User: I have a nanobody designed against CB1 cannabinoid receptor-interacting protein 1.

Target: MVDIPSLVKISVALKIQPNDGAVYFKVDGQRFGQNRTIKLLTGAKYKIEVALRPGTVQATTMGIGGVNVPLEEKSRDAQVASYTGIYDTEGVPHTKSGERQPIQVNMQFNDIGVFETVWQVKFYNYHKRDHCQWGNSFGSIEYECKPNETRSLMWINKETFH

Starting design: DVQLVESGGGLVQAGGSLRLSCAASGFTFSIFSMYWGRQAPGKGREWVSGISYDGRYTAYAKSVKGRFTISRDNAKNTLYLQMNNLKPEDTALYYCARKDISSPVIFYWGQGTQVTVSS

A model of the two together, with the target as the first chain:
Amino acid sequence: MVDIPSLVKISVALKIQPNDGAVYFKVDGQRFGQNRTIKLLTGAKYKIEVALRPGTVQATTMGIGGVNVPLEEKSRDAQVASYTGIYDTEGVPHTKSGERQPIQVNMQFNDIGVFETVWQVKFYNYHKRDHCQWGNSFGSIEYECKPNETRSLMWINKETFH
Amino acid sequence: DVQLVESGGGLVQAGGSLRLSCAASGFTFSIFSMYWGRQAPGKGREWVSGISYDGRYTAYAKSVKGRFTISRDNAKNTLYLQMNNLKPEDTALYYCARKDISSPVIFYWGQGTQVTVSS
Repeated sequence: MVDIPSLVKISVALKIQPNDGAVYFKVDGQRFGQNRTIKLLTGAKYKIEVALRPGTVQATTMGIGGVNVPLEEKSRDAQVASYTGIYDTEGVPHTKSGERQPIQVNMQFNDIGVFETVWQVKFYNYHKRDHCQWGNSFGSIEYECKPNETRSLMWINKETFH
Repeated sequence: DVQLVESGGGLVQAGGSLRLSCAASGFTFSIFSMYWGRQAPGKGREWVSGISYDGRYTAYAKSVKGRFTISRDNAKNTLYLQMNNLKPEDTALYYCARKDISSPVIFYWGQGTQVTVSS
């Protein structure tokens, strides 16, 4: 009985705790397109804020880099549903100089399928925390997706850093 | 280097079956969703099937649903397409694909394997 929307917008924000600090990315040049590398600290906690449009869609679980991130619903109306979770990078080794790490990101929905993507990330140790502030700050990453009638793997139409 | 190498194509009579394989290397196969596409003579490339990184979720084009089954073996870095009840309209060059890291709307494609279905 659940209607499948023709488009789903997924907005994901990361804020470093405890002060809801901004997260930054760096553009790695033009050799292979514009590769945005998200800059994260090891041993840190990130509040994950998820906004889903329309507000009739319901997320159940999220995964980041193999870590399960339980989502807690914070609000919902007809236009938007909002969730939060905590992504803890404790135990994640820092990324060696000159390297980047792809990490798997997924979000499972009740009755409309699954969202999957890969983020390019660089993990910094705490002593290099000032380096995480070099580059472009962003508030969120927005995905425009098409679910399908089989309630399966979604198609991503667009990715935008805001 | 990312490599996607398809195999298992050939000539088959209508109603027959083929199993395609795609050997992947140069990237961490187990974290990417994977896809099959095809291109018939004189037509554009079209999507056939997709599978989630862990194999739990699949998607199919209407034209192949119920006849084709996508699967993967992450221990062997291999993607599969089981094609049953083949029809002449399934004749095409079949490609394995992975999404590009820099943009989830751009794909890295293999070289393709030819499937020809005779009537």

Numbering is sequential along each chain, with no antibody scheme. How does the nanobody sit?

Model: It lies across the target's strands and neighbouring loops. In CDR1, Ile31 rests on target Pro102 and Gln104, Phe32 on target Val118, and Tyr35 on target Leu153 and Trp155. That tryptophan also meets the binder's framework Trp47 and CDR3 Phe107.

In CDR2, Tyr53 contacts target Gln104 and Glu116, Tyr57 covers target Val114, and Thr58 makes a backbone hydrogen bond to target Ser152. Binder Asp54 sits near the like charge of Glu116, and framework Lys65 touches target Thr150. In CDR3, Ile101 meets target Gln120, Ser102 meets target Asn35, and Pro104 and Val105 lie along target Ile156, Asn157 and Glu159.

All structures and binding effects here are computed, not measured.

User: What does I51W do in CDR2?

Model: It is predicted to impair binding severely. Binder Ile51 only grazes target Leu153, and the tryptophan mutant cannot be placed reliably on the target. This position usually faces a nanobody's core, so the bulky ring may disturb the support for CDR2.

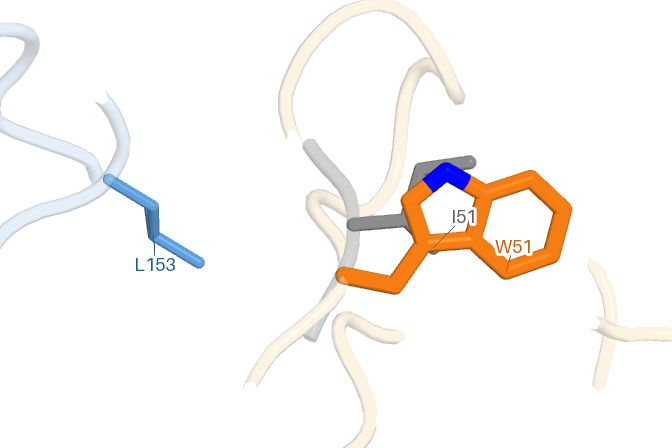
I51W near target Leu153, with the old side chain gray, the new one orange and target residues blue. Only one of the repeated predictions is pictured each time, with dashes for its possible hydrogen bonds; the text follows the consensus of the predictions, so the two can differ.

User: And I101E, in CDR3?

Model: That mutant ranks worse than the starting design. Glutamate keeps isoleucine's contact with target Gln120, while binder Ala59 gains target Leu153 and binder Pro104 loses target Ile156. A charge may be harder to accommodate here than a hydrocarbon side chain.

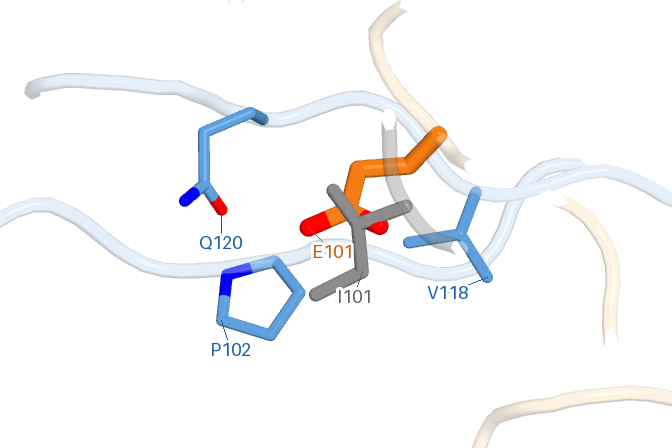
I101E with target Pro102, Val118 and Gln120.

User: What about I101H?

Model: Predicted binding is reduced, so the starting design remains the baseline. Isoleucine lies against target Gln120, but the histidine mutant has no dependable pose for comparison. A flat, polar ring is perhaps a poor replacement for an aliphatic chain.

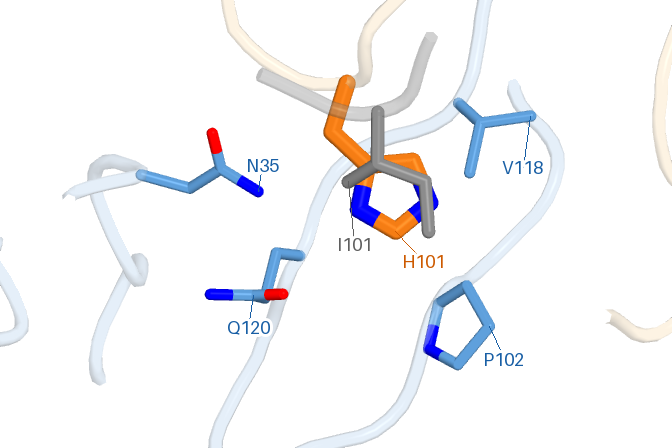
I101H with target Asn35, Pro102, Val118 and Gln120.

User: How does S33A in CDR1 fare?

Model: It is predicted to improve binding and joins the baseline. Serine and alanine both just brush target Glu116 and Leu153, though binder Ile101 now also reaches target Val118. The local contacts explain little; possibly removing the hydroxyl avoids burying an unpaired polar group.

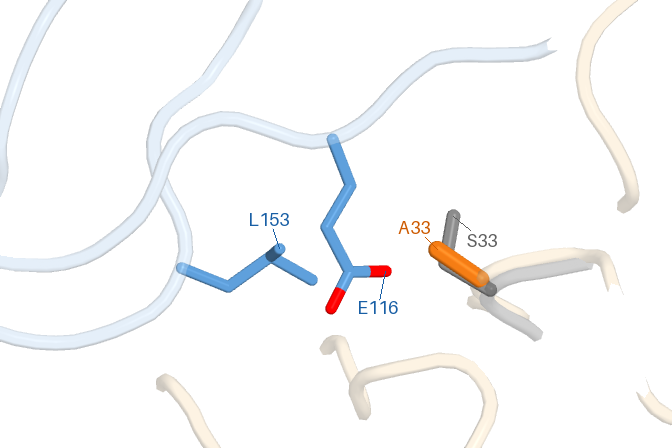
S33A beside target Glu116 and Leu153.

User: With Ala33 in place, what does I31P do?

Model: The predicted effect is positive, and Pro31 is carried forward. Ile31 contacts target Pro102, Gln104 and Val118, whereas proline keeps only Pro102, which binder Phe32 now touches too. Binder Lys65 and Ile101 lose target Thr150 and Val118 respectively, and binder Asp54 is no longer close to target Glu116. Proline may hold CDR1 in a suitable shape, and less charge repulsion could also help.

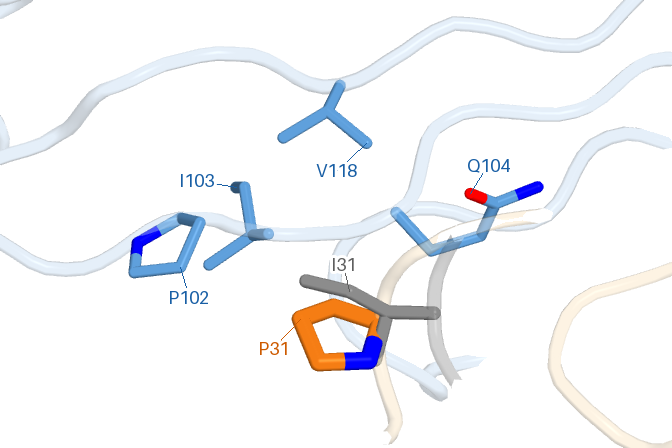
I31P with target Pro102, Ile103, Gln104 and Val118.

User: What if that position changes again, with P31V?

Model: The mutant ranks far worse than the baseline. Valine still touches target Pro102, but binder Asp54 returns to the vicinity of target Glu116, and binder Lys65 to target Thr150. Since both branched residues trail proline, backbone restraint plausibly matters more here than hydrophobic contact alone.

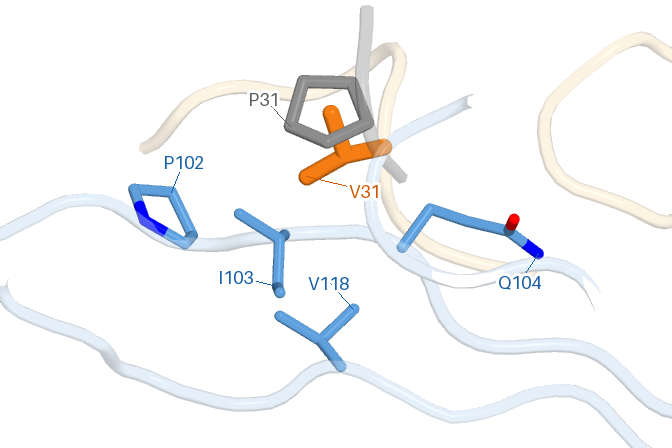
P31V with target Pro102, Ile103, Gln104 and Val118.

User: And A33G?

Model: Predicted binding is greatly reduced. In this baseline, the methyl of Ala33 sits against target Glu116, which glycine scarcely reaches. Binder Lys65 and Ser102 pick up target Thr150 and Asn35 respectively, without making up the difference. Glycine probably leaves a gap and loosens the loop.

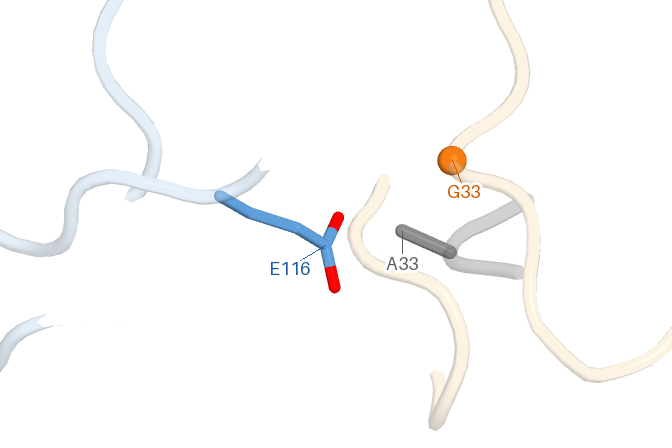
A33G beside target Glu116.

User: What happens next door with F32L?

Model: It is strongly disfavored by the calculation. Binder Phe32 spans target Pro102 and Val118, and with leucine no trustworthy pose emerges. This nonpolar patch seems to need the reach and flat face of the ring, which leucine lacks despite being hydrophobic.

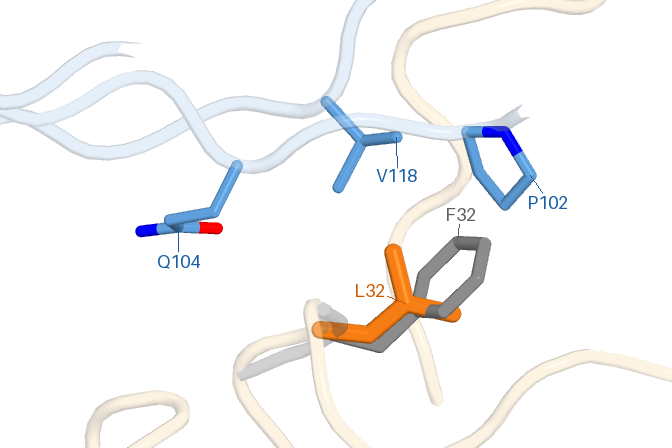
F32L laid onto the baseline's pose, with target Pro102, Gln104 and Val118.

User: How about Y57T in CDR2?

Model: The predicted effect is strongly negative. Tyr57 lies against target Gln108 and Val114, while the threonine mutant's placement is uncertain. A short, branched side chain probably cannot cover the same surface.

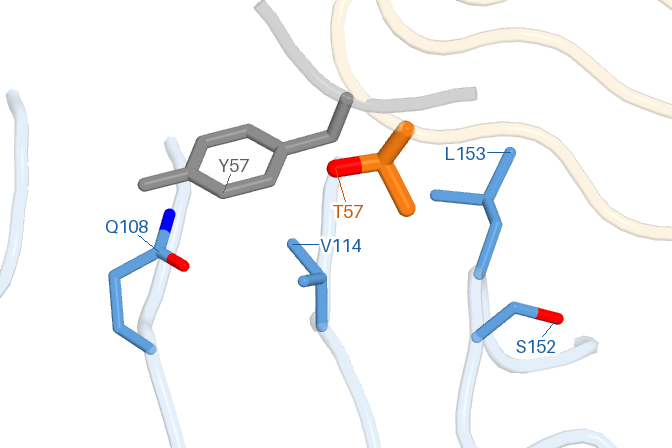
Y57T with target Gln108, Val114, Ser152 and Leu153.

User: Back in CDR3, what does I101D do?

Model: It is predicted to impair binding greatly. Ile101 now contacts target Asn35 and Gln120, and aspartate leaves the complex without a reliable arrangement. Although those partners are polar, the glutamate and aspartate results together suggest that this spot does not repay the cost of stripping water from a carboxylate.

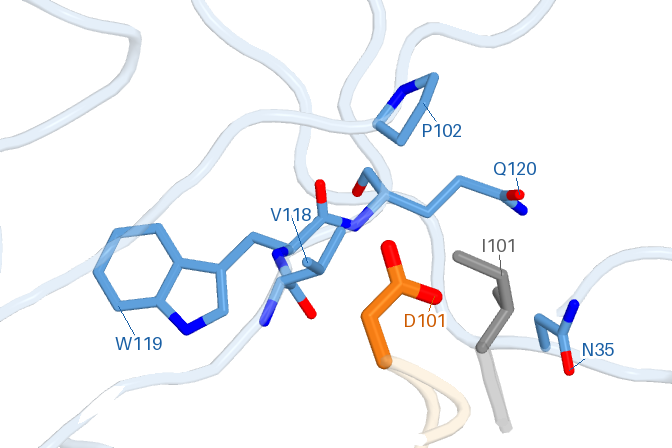
I101D laid onto the baseline's pose, with target Asn35, Pro102, Val118, Trp119 and Gln120.

User: And I101P?

Model: This substitution ranks worse. Isoleucine's packing against target Asn35 and Gln120 gives way to glancing contact with target Val118 and Gln120, while binder Ser102 takes up Asn35. Being nonpolar is apparently insufficient: proline has less reach and may also bend CDR3 unsuitably.

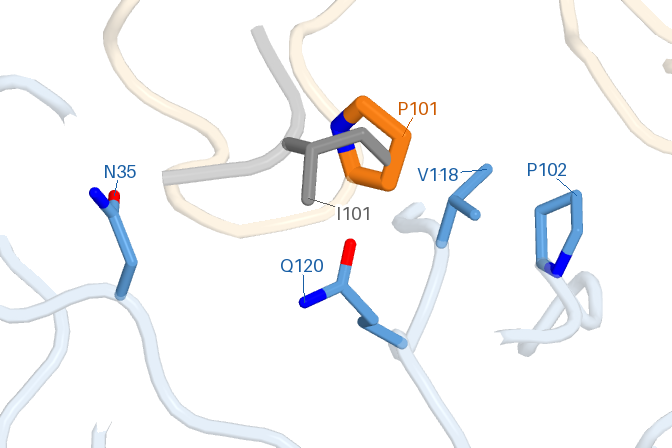
I101P with target Asn35, Pro102, Val118 and Gln120.

User: What is the result for A59N in CDR2?

Model: Predicted binding is sharply reduced. Ala59 nestles against target Ser152 and Leu153. Asparagine contacts target Leu153 and Trp155 and hydrogen-bonds to the Leu153 backbone, but binder Asp54 again approaches target Glu116. The new bond may not offset that repulsion and the cost of burying an amide.

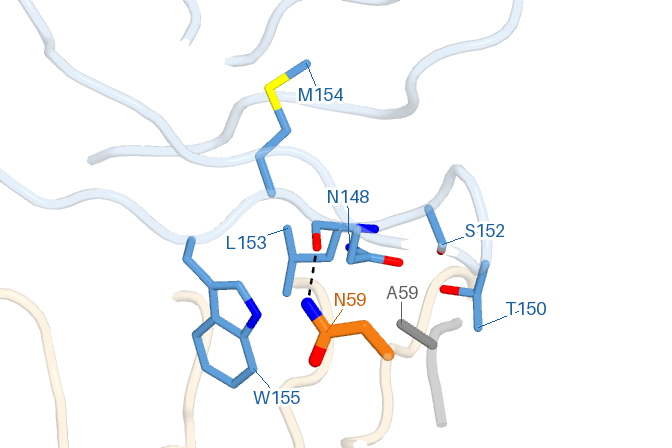
A59N with target Asn148, Thr150, Ser152, Leu153, Met154 and Trp155.

User: How does Y35L in CDR1 compare?

Model: It ranks far worse. In the baseline, binder Tyr35 hydrogen-bonds to target Glu116 and leans on target Trp155; the mutant has no well-defined pose. Leucine offers neither a hydroxyl nor an aromatic ring, and either loss could matter.

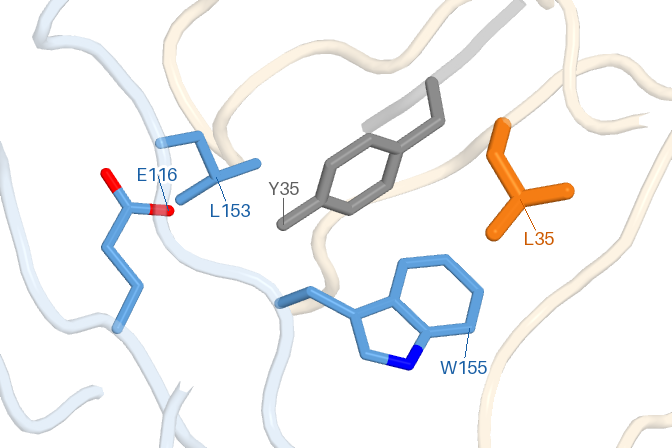
Y35L with target Glu116, Leu153 and Trp155.

User: What about S52L in CDR2?

Model: Predicted binding is greatly improved, and Leu52 joins Pro31 and Ala33 in the baseline. Serine has no lasting contact with the target, whereas leucine reaches target Val114 and Glu116. Binder Pro31 gains a backbone hydrogen bond to target Gln104, and binder Tyr57 now touches target Ser152 and hydrogen-bonds to its backbone. Leucine likely fills unused space over the valine and the glutamate's carbon chain, helping both loops settle.

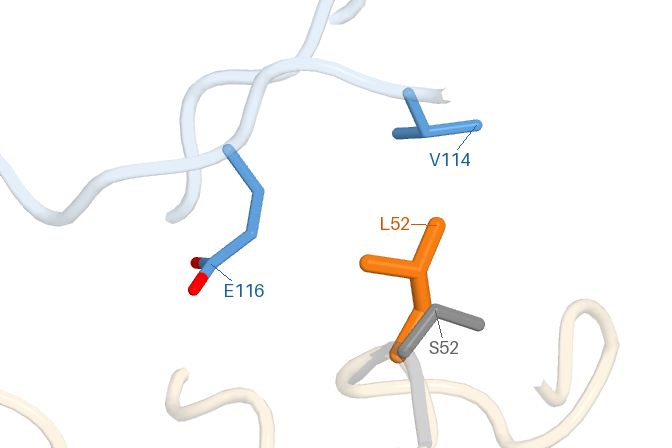
S52L beside target Val114 and Glu116.

User: On that baseline, what does Y35D do?

Model: The calculation strongly disfavors it. Aspartate loses tyrosine's hydrogen bond to target Glu116 and its packing with target Trp155, and finds no stable partner. The nanobody shifts, and binder Pro31 loses its bond to target Gln104, although binder Ser102 gains one to target Asn35. Removing the ring probably leaves a hole, and the new charge may repel Glu116.

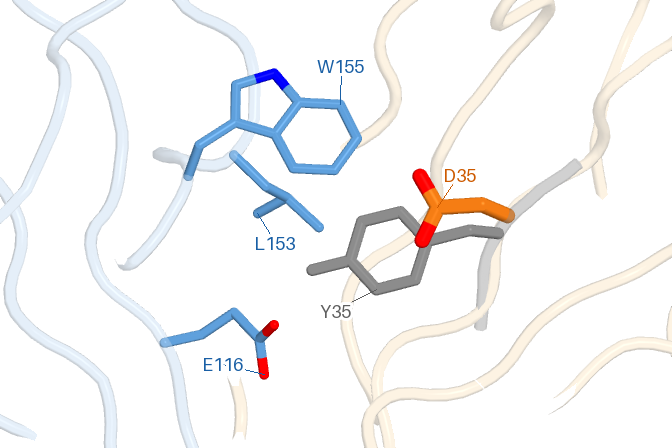
Y35D with target Glu116, Leu153 and Trp155.

User: And A59F?

Model: Predicted binding is essentially unchanged, so Ala59 stays. Phenylalanine keeps the contact with target Leu153 and adds target Trp155, but binder Trp47 loses Leu153, perhaps an even trade. Set beside asparagine, this suggests that the position tolerates bulk better than polarity.

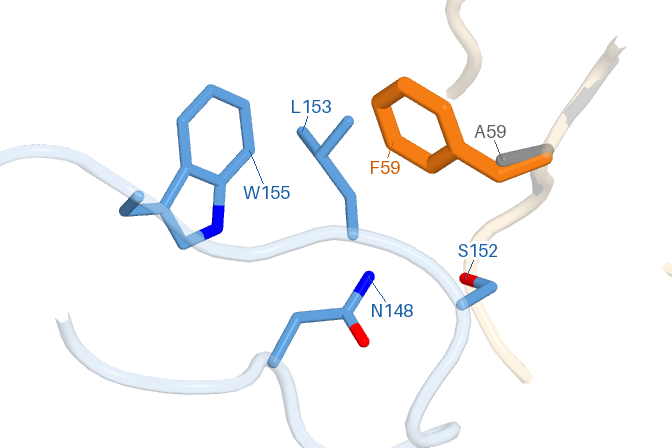
A59F with target Asn148, Ser152, Leu153 and Trp155.

User: What does S102A do in CDR3?

Model: The mutant ranks about the same, and Ser102 is retained. Serine only skims target Asn35 and Glu159, and alanine does likewise while also brushing target Gly33. The hydroxyl appears to contribute little at this edge of the interface.

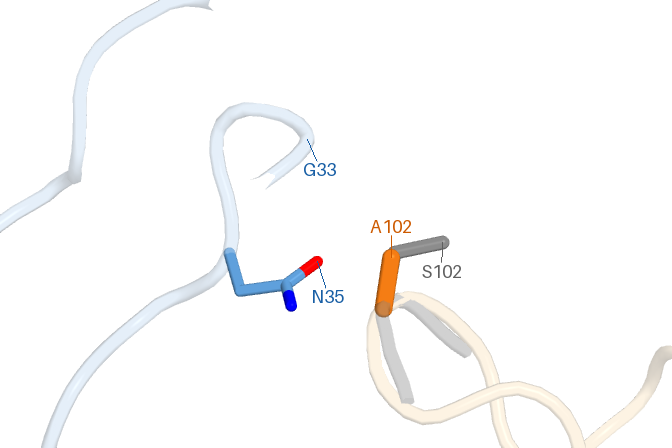
S102A near target Gly33 and Asn35.

User: Which design is best overall?

Model: The I31P/S33A/S52L mutant, which ranks far better than the start and has a confidently predicted interface.

Its sequence: DVQLVESGGGLVQAGGSLRLSCAASGFTFSPFAMYWGRQAPGKGREWVSGILYDGRYTAYAKSVKGRFTISRDNAKNTLYLQMNNLKPEDTALYYCARKDISSPVIFYWGQGTQVTVSS

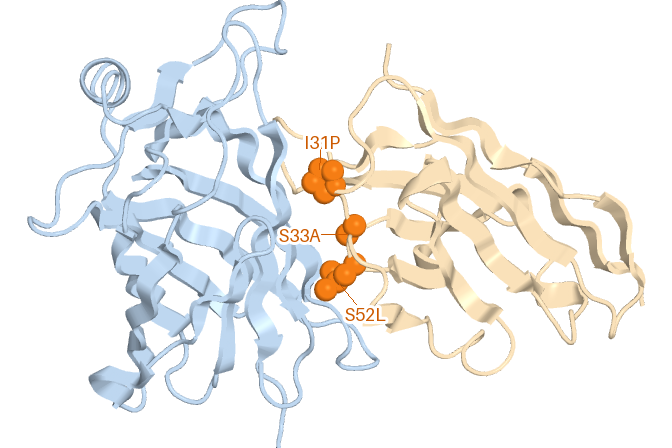
The whole final complex, with the target pale blue, the binder pale orange and the side chains of I31P/S33A/S52L as orange spheres.

User: So what does this target want from a binder?

Model: The predictions favor nonpolar and aromatic cover for its strands, with polar partners for its Glu116. In CDR1, that means a rigid Pro31 on target Pro102 and Ile103, an aromatic Phe32 across target Pro102 and Val118, and the small methyl of Ala33 against Glu116. Binder Tyr35 hydrogen-bonds to that glutamate and joins binder Trp47 and Phe107 around target Trp155. Binder Lys99 forms a salt bridge with Glu116 in the final model, though no substitution tests Lys99, Trp47 or Phe107.

In CDR2, the predictions favor a hydrophobic Leu52 over target Val114 and Glu116, a large aromatic Tyr57 on target Val114 and Ser152, and a nonpolar residue, small or large, at position 59 beside target Leu153. In CDR3, they favor an aliphatic Ile101 against target Asn35 and Gln120, while binder position 102 accepts serine or alanine.

They disfavor replacing the binder's rings at 32, 35 and 57 with smaller side chains, as well as valine at 31, glycine at 33, tryptophan at 51, asparagine at 59, and acids, histidine or proline at 101. They also suggest keeping negative charge away from target Glu116.